Scientist: One arginine catches my eye. It sits on a helix of the target crowded with other arginines, and any binder here has to deal with it. The target is a DUF3006 domain-containing protein from a Gemmatimonadota bacterium.
Target sequence: MTEREAFYSVDRLERAVAVLVGDDGVGLDVLKQALPVKVREGVVLRVRLDAGGKPDWSSATVDDAERERRLQEARDRVERLRRTDPGGDVAL
Starting binder, a 64-residue minibinder: SEREIKWLIKEWQKAYEALKKGRKAPKFADLGISPWQMKELIKENAPELLEEFEELLEKIRKLQ

Computed backbone of the complex, before any changes:
């Protein structure tokens, strides 16, 4: 039996609630007091899933390496956007 | 770089204008860059634009 984990990012904080977004794009309102760690916008949490596939918030840990990996993916997407192409087009 | 950041902010502005008119905003969803990632990219490349982006993001959130 392989235990499953999921990643959630903190999209924003409200007074009592952290709004988390999973990899499936689903937003969840989670009480800050239900999380065993202090969070802020952009924190990526690694969370174990129970047998029913529901997140076990008491297992949540901050995963800075995954946060950095995801931010690098965003940087890579920006690099894949159309850059100036004067070199290509200017080579008429 | 700052040029790409400005371009991305314009795409987010277009999305805001579409939402104001009651339309879907597919362009920034196609970019696959989340609001928190945009803020980090702005901080790295064009920190002077962060306040502008945060104001724009708040406007978008109020329409949703």
């Amino acid at each position: 039996m392989t235990e499953r984990e999921a990643f959630y990012s903190v999209d924003r904080l409200e007074r009592a609630v952290a709004v988390l977004v999973g990899d499936d794009g689903v937003g969840l309102d989670v009480l800050k007091q239900a999380l065993p760690v202090k969070v802020r916008e952009g924190v990526v949490l690694r969370v174990r899933l129970d047998a029913g596939g529901k997140p076990d918030w008491s297992s949540a840990t901050v995963d800075d390496a995954e946060r950095e990996r995801r931010l690098q993916e965003a940087r890579d997407r920006v690099e894949r956007l159309r850059r100036t192409d004067p070199g290509g087009d200017v080579a008429l | 770089s700052e040029r790409e950041i400005k371009w991305l902010i314009k795409e987010w502005q277009k999305a805001y204008e579409a939402l104001k008119k009651g339309r879907k905003a597919p362009k920034f969803a196609d970019l696959g860059i989340s609001p928190w990632q945009m803020k980090e990219l702005i901080k790295e490349n064009a920190p002077e634009l962060l306040e502008e982006f945060e104001e724009l993001l708040e406007k978008i959130r109020k329409l949703q």
The arginine is the target's Arg75. What meets it in the starting design?

Colleague: Binder Glu44, on helix 2, through a salt bridge. One helical turn earlier, Glu40 pairs with the target's Arg67 and packs on Leu71. Gln37 uses its side chain to hydrogen-bond the backbone of Arg70, while the backbone of binder Gly32 hydrogen-bonds to Arg77. Lys39 pairs with the target's Glu41. On helix 1, Glu4 lies against Val78, and Trp7 and Leu8 against Leu81. On helix 3, Arg61 pairs with Asp11. All of this comes from modelled structures, and the effects on binding are computed estimates too; no experiment has tested them.

Scientist: Then take the starting design as the reference. The first change is E52Y, on helix 3, where Glu52 has no steady contact with the target. Is it tolerated without loss of predicted affinity?

Colleague: Yes, and predicted affinity even improves, so Tyr52 is carried forward. The new ring only grazes the target's Leu92. Elsewhere, binder Arg3 gains a salt bridge with Asp85 and Lys6 packs on Val90, although Glu4 now sits near Asp85 with the same charge. An aromatic ring probably suits a leucine better than a charged side chain does, but so light a touch doesn't fully explain the gain.

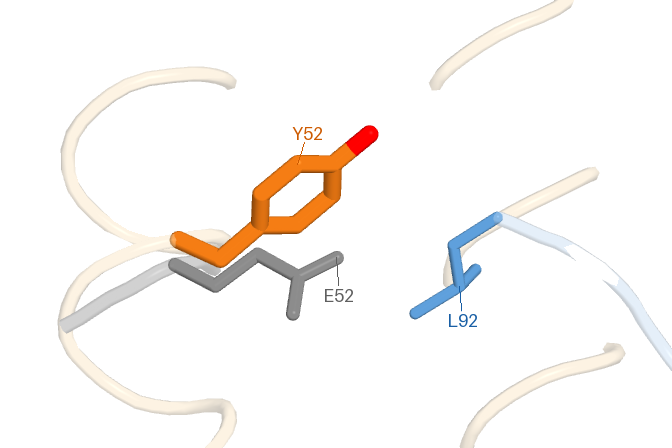
E52Y in close-up, with the old side chain in gray, the new one in orange and the target's Leu92 in blue. Throughout, dashed lines are the polar contacts of just the one model drawn; the discussion ignores those that don't recur across predictions.

Scientist: Next, E4W+Y52K+E55K+R61K. In the reference, Glu4 packs on the target's Val78 and Arg82, pairs with Arg82 and lies near like-charged Asp85. Tyr52 grazes Leu92, Glu55 touches nothing, and Arg61 pairs with Asp11 while packing on Arg12. I need a binder at least as good as the reference. Is this variant predicted to clear that bar?

Colleague: No, it is predicted to fall short, and the reference stays as it was. Trp4 keeps the packing on Val78 and Arg82 but not the salt bridge. Lys52 packs on Leu92, and Lys55 still touches nothing. Lys61 stays against Arg12 without its pairing to Asp11. Two lost salt bridges may account for the drop, but with four changes at once none can be singled out.

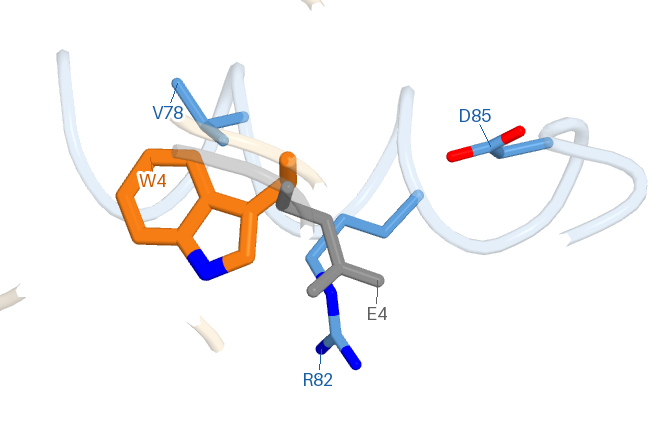
E4W in close-up, with the target's Val78, Arg82 and Asp85 drawn.

Scientist: E4S tests that helix 1 position alone, giving up the same Glu4 contacts with Val78 and Arg82. How should it be ranked against the reference in predicted binding?

Colleague: About level with the reference, which is kept. Ser4 makes only slight contact with Val78 and Arg82. A neutral side chain gives up the attraction to Arg82 but also the repulsion from Asp85, and the two may roughly cancel.

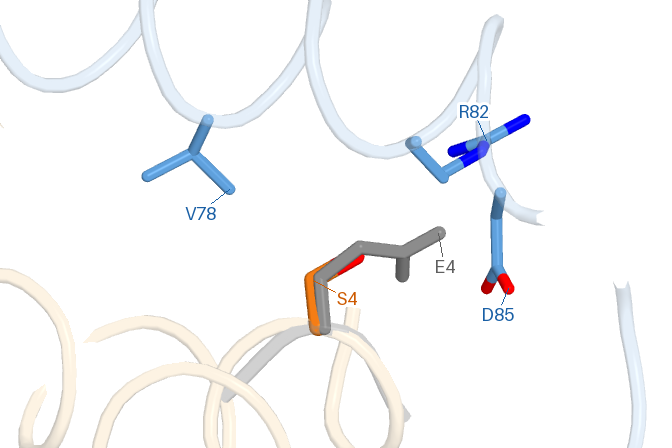
E4S in close-up, with the target's Val78, Arg82 and Asp85 drawn.

Scientist: Now W7I+E58K. Trp7, on helix 1, packs on the target's Leu81; Glu58, on helix 3, has no steady contact. Can you tell me whether the pair improves or worsens predicted binding?

Colleague: It is predicted to improve it, so Ile7 and Lys58 both join the reference. Ile7 still packs on Leu81, and Lys58 reaches nothing. Binder Arg3 and Lys10 now pack on Val90 as well. A smaller hydrophobic side chain seems to be enough against Leu81, though the models don't show which change brings the gain.

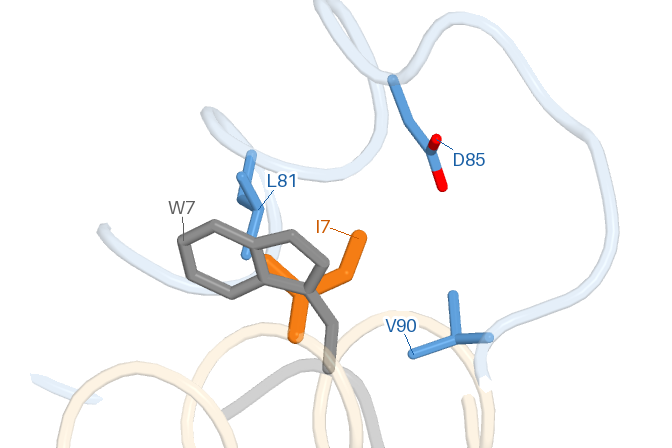
W7I in close-up, with the target's Leu81, Asp85 and Val90 drawn.

Scientist: The next variant is R3I+I7V+L8A+K39A. Arg3 pairs with Asp85, packs along Gly87, Gly88 and Val90, and hydrogen-bonds the backbone of both glycines. Ile7 and Leu8 pack on Leu81, and Lys39 pairs with Glu41. How does predicted binding shift, if at all?

Colleague: It is predicted to shift downward, so none of the four is kept. Ile3 just brushes Gly88, Val7 holds on to Leu81, Ala8 hardly reaches Val78 or Leu81, and Ala39 has no steady contact. The likely cost is two positive charges removed from opposite acidic residues, plus a smaller greasy surface at position 8. The shares can't be separated.

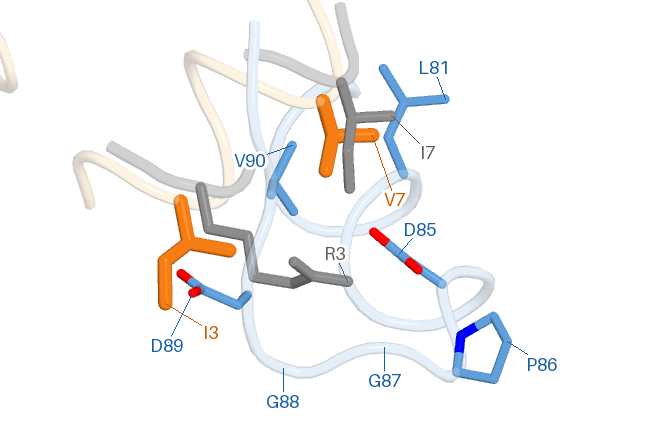
R3I and I7V in close-up, with the target's Leu81, Asp85, Pro86, Gly87, Gly88, Asp89 and Val90 drawn.

Scientist: Consider I7L+L31Y+Q37L+L41Y. Ile7 packs on Leu81; Leu31, in the loop, hydrogen-bonds to Arg77 through its backbone; Gln37 reaches the backbone of Arg70 and packs on Ala74; Leu41 packs on Ala74, Arg75 and Val78. Is the set tolerated without loss of predicted affinity?

Colleague: No, predicted affinity drops by a large margin, and the reference stands. The model can't place this binder reliably, so there are no new contacts to interpret. Leu37 has no polar group to replace Gln37's hydrogen bond, which may be part of the problem, but any of the four could contribute.

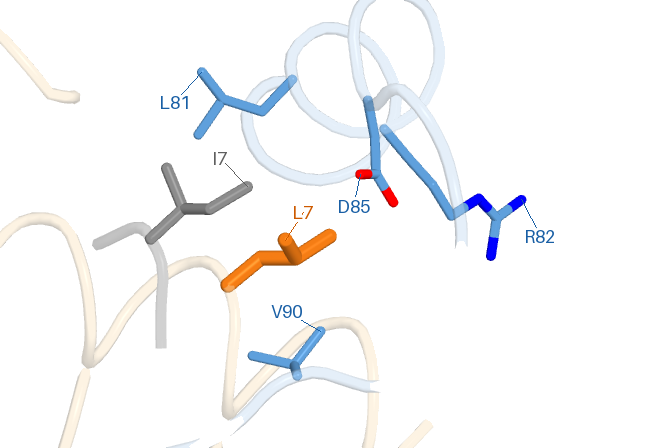
I7L in close-up, with the target's Leu81, Arg82, Asp85 and Val90 drawn.

Scientist: K27T is a single change in the loop, where Lys27 has no steady contact with the target. Does the variant match the reference in predicted binding?

Colleague: Yes, it is predicted to match it, near enough, and the reference keeps Lys27. Thr27 touches nothing either. That fits a position facing away from the interface.

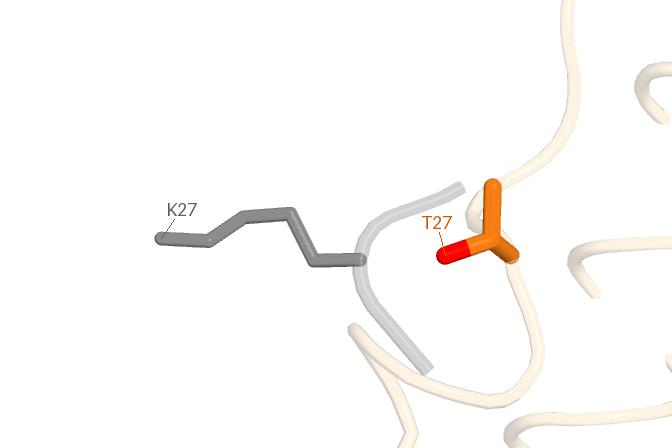
K27T in close-up, with the old binder laid onto the new pose and no target residue close enough to be drawn.

Scientist: R3H puts a different side chain where Arg3 pairs with Asp85, packs on Gly87, Gly88 and Val90, and hydrogen-bonds the glycine backbone. Where does it rank against the reference in predicted binding?

Colleague: Roughly level, so Arg3 remains. His3 hydrogen-bonds to Asp85 and to the backbone of Gly88, and packs on Gly87. Contact with Val90 is lost, both here and from Lys10. A polar side chain that still hydrogen-bonds Asp85 may be sufficient at this spot.

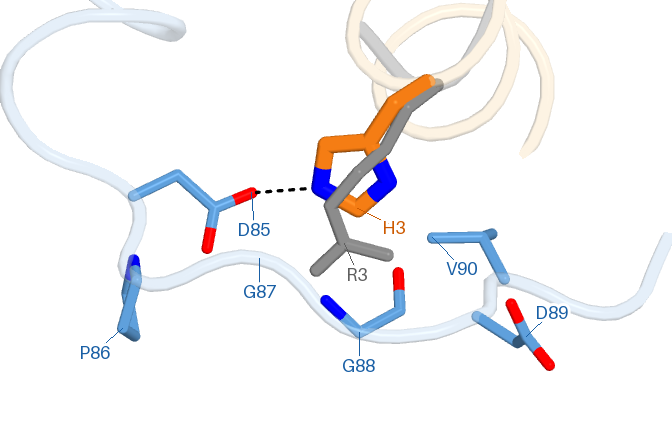
R3H in close-up, with the target's Asp85, Pro86, Gly87, Gly88, Asp89 and Val90 drawn.

Scientist: What about R3Q+K39R+E40G+E44D? That alters Arg3 at Asp85, Lys39 at Glu41, Glu40 at Arg67 and Leu71, and Glu44 at Arg75. Does it improve or worsen predicted binding?

Colleague: It is predicted to worsen it severely, and the reference is unchanged. No trustworthy placement comes out of the model, so the new contacts are unknown. Gly40 has no side chain to offer Arg67, a plausible weakness, but the variant doesn't isolate it.

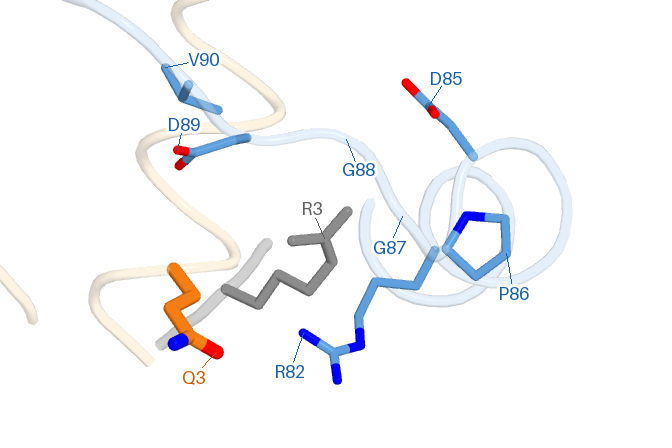
R3Q in close-up, with the target's Arg82, Asp85, Pro86, Gly87, Gly88, Asp89 and Val90 drawn.

Scientist: L41K+E44D stays on helix 2. Leu41 packs on Ala74, Arg75 and Val78, and Glu44 pairs with Arg75. How would predicted binding shift?

Colleague: Sharply downward, by the predictions, so Leu41 and Glu44 stay. Again the binder has no dependable position in the model. Lys41 would bring a positive charge to a patch that includes Arg75, a likely source of repulsion. Asp44 keeps the negative charge on a shorter side chain, and its share of the loss is unclear.

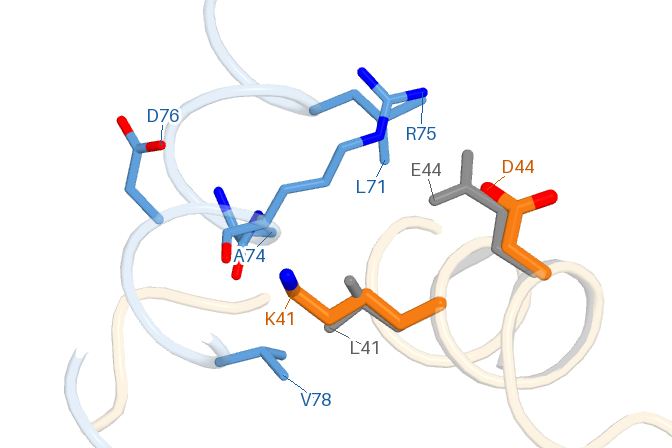
L41K and E44D in close-up, with the variant laid onto the earlier design's pose and the target's Leu71, Ala74, Arg75, Asp76 and Val78 drawn.

Scientist: Then E4Y+L31W+Y52W+R61F. Glu4 now packs on Val78, Leu81 and Arg82, near Asp85. Leu31 has its backbone hydrogen bond to Arg77, Tyr52 packs on Leu92, and Arg61 pairs with Asp11. Is this variant tolerated without loss of predicted affinity?

Colleague: No, much of the predicted affinity is lost, and the reference holds. The whole binder shifts on the target. Tyr4 keeps the packing and hydrogen-bonds to Arg82, but Trp31 only skims Arg77 and Trp52 loses Leu92. Phe61 packs on Val21 and Gly27 instead of pairing with Asp11. The salt bridge from Glu40 to Arg67 disappears too. Lost charge pairing probably matters, though no single change can be blamed.

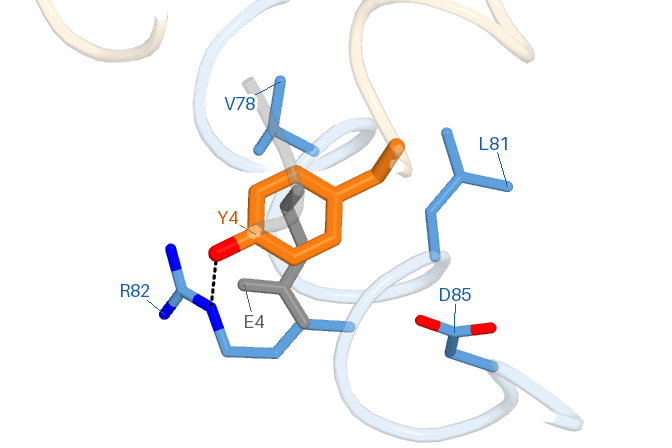
E4Y in close-up, with the target's Val78, Leu81, Arg82 and Asp85 drawn.

Scientist: E4Q+W12Y+R23E+L31I revisits two of those positions. Glu4 and Leu31 have the contacts just described, while Trp12 and Arg23 have no steady contact. I need something at least as good as the reference; is this predicted to be?

Colleague: Yes, it is predicted to surpass it, and all four changes are carried forward. Gln4 keeps its packing and adds a hydrogen bond to Asp85. Tyr12 and Glu23 touch nothing, and Ile31 merely skims Arg77, without the backbone hydrogen bond. Replacing a negative charge near Asp85 with a neutral polar group may help, but the gain belongs to the set.

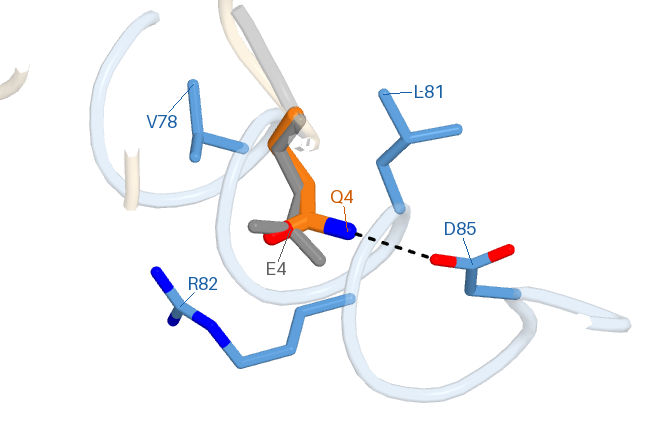
E4Q in close-up, with the target's Val78, Leu81, Arg82 and Asp85 drawn.

Scientist: Now A15V+A18L+A29V+I31L. Ala15 and Ala18 on helix 1 and Ala29 in the loop have no steady contact, and Ile31 skims Arg77. How does the variant rank in predicted binding?

Colleague: Above the reference, so it becomes the new one. Val29 packs on the target's Asp24 and Gly25, and Leu31 regains its backbone hydrogen bond to Arg77. Val15 and Leu18 still don't touch the target. The larger side chain at 29 probably adds useful contact, but the set doesn't isolate it.

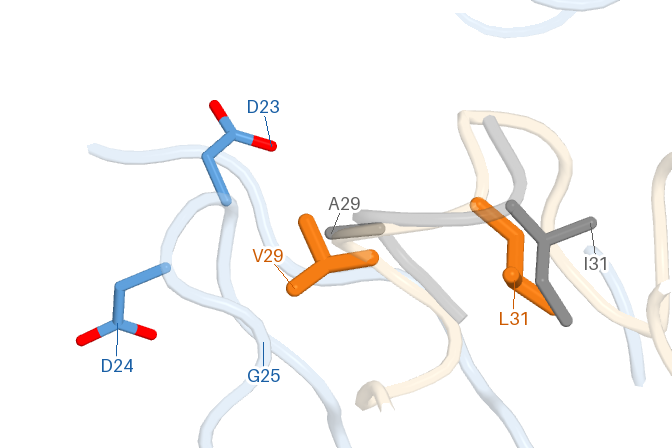
A29V and I31L in close-up, with the target's Asp23, Asp24 and Gly25 drawn.

Scientist: K6Y+K39E alters two lysines: Lys6 packs on Val90 and Leu92, and Lys39 pairs with Glu41. Is predicted binding improved or worsened?

Colleague: Worsened, according to the predictions, and both lysines stay. Tyr6 still packs on Val90 and Leu92, whereas Glu39 now faces Glu41 with the same charge. Arg3 also loses Gly88 and Val90, and Val29 loses Asp24. Repulsion at position 39 is the likelier cause, though K6Y isn't cleared.

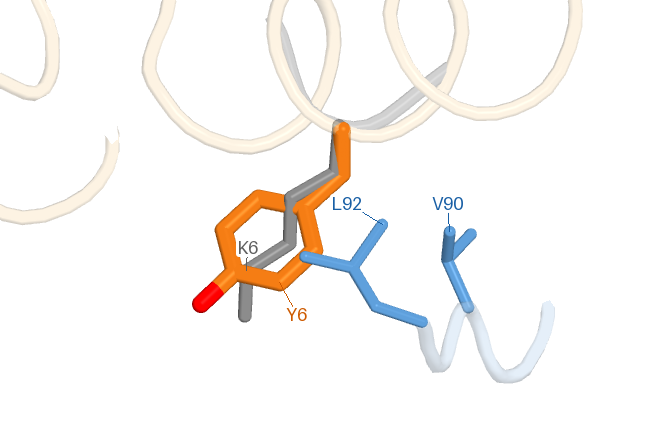
K6Y in close-up, with the target's Val90 and Leu92 drawn.

Scientist: In Q4L+L8R+E40K+L49V, Gln4 packs on Val78, Leu81 and Arg82 and hydrogen-bonds to Asp85. Leu8 packs on Leu81, Glu40 pairs with Arg67 and packs on Leu71, and Leu49 packs on Leu92. How does predicted binding shift?

Colleague: It is predicted to shift far downward, so the reference is retained. Leu4 packs more widely, adding Glu79 and Asp85, but has no hydrogen bond. Arg8 packs on Val78 and Leu81, Val49 stays on Leu92, and Lys40 keeps only Leu71. Leu31's backbone hydrogen bond is gone as well. A positive charge at 40, near Arg67, is a probable liability, within a set that can't be split.

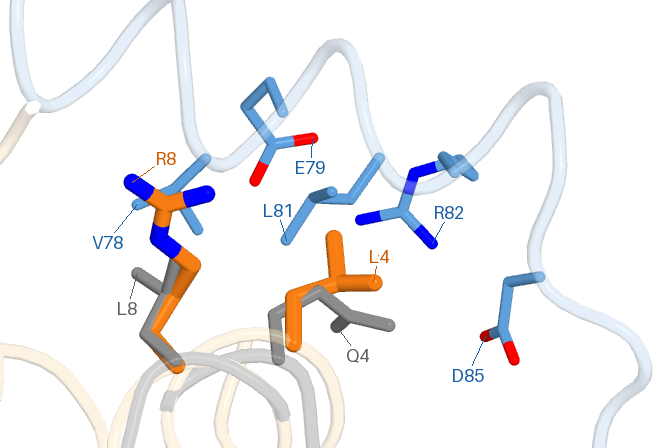
Q4L and L8R in close-up, with the target's Val78, Glu79, Leu81, Arg82 and Asp85 drawn.

Scientist: V29M+E40L changes Val29, which packs on Asp24 and Gly25, and Glu40 with its Arg67 salt bridge and Leu71 packing. Is it tolerated without loss of predicted affinity?

Colleague: No, the predicted loss is large, and neither change is kept. Met29 holds only Gly25. Leu40 still packs on Leu71 but can't pair with Arg67, and Trp36 lets go of Arg70. The missing charge is a reasonable suspect, but Met29 came along with it.

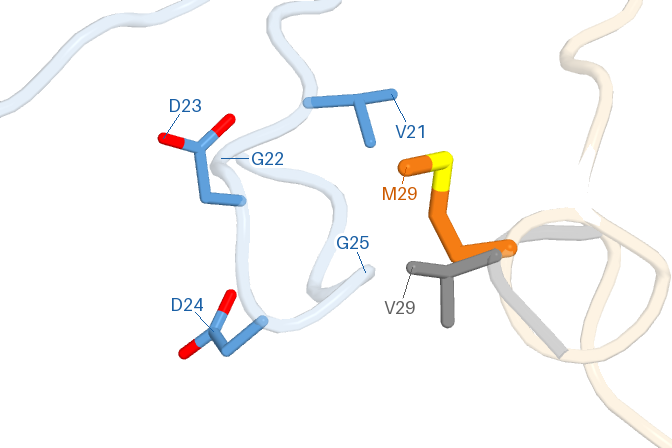
V29M in close-up, with the target's Val21, Gly22, Asp23, Asp24 and Gly25 drawn.

Scientist: E44V brings me back to Arg75, since it removes Glu44's salt bridge and changes nothing else. Does it clear the bar set by the reference in predicted binding?

Colleague: No, it is predicted to fall short, and Glu44 stays. Val44 has no steady contact. Binder Trp36 gains packing on the target's Ser9 and Val44, and Lys39 hydrogen-bonds the backbone of Asp11, but Val29 loses Asp24 and Gly25. An uncharged side chain can't pair with Arg75, and here no other change confuses the reading.

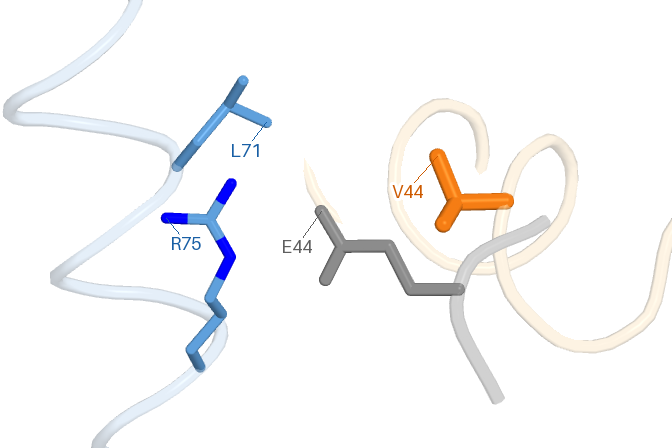
E44V in close-up, with the target's Leu71 and Arg75 drawn.

Scientist: Which design is the overall best, then?

Colleague: The A15V+A18L+A29V+I31L variant, with everything carried into it. It is predicted to bind far better than the starting design.
Final sequence: SERQIKILIKEYQKVYELLKKGEKAPKFVDLGISPWQMKELIKENAPELLEYFEELLKKIRKLQ

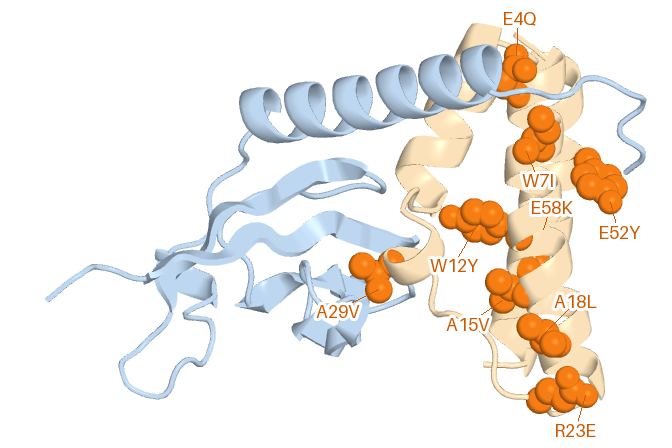
The whole final complex, with the target in pale blue, the binder in pale orange and the side chains that differ from the start as orange spheres.

Scientist: So what does this target want from a binder?

Colleague: The predictions favor matching its charges first. Position 44 needs a glutamate for Arg75: valine alone costs affinity, and aspartate appears only in variants that fail badly. Position 40 also favors glutamate, for Arg67; glycine, lysine and leucine all sit in strongly losing sets, though never alone. Lysine at 39 suits Glu41, and arginine at 61 suits Asp11; every replacement tried there loses, always in company.

Near Asp85, position 3 accepts arginine or histidine. Position 4 is forgiving: glutamate and serine score alike, and glutamine belongs to a winning set.

Scientist: And the greasy contacts?

Colleague: Keep leucine at 41, against Ala74, Arg75 and Val78, and at 8, against Leu81. Isoleucine at 7 and valine at 29 arrive in winning sets. Tyrosine at 52, by Leu92, is the one gain that comes from a single change. At 31, leucine or isoleucine fits better than the large aromatics, which appear only in failing sets. Position 27 looks free.

What to avoid is positive charge facing the arginines, negative charge facing Glu41, and trading a salt bridge for extra packing. Where changes came together, treat these as leads to test one at a time.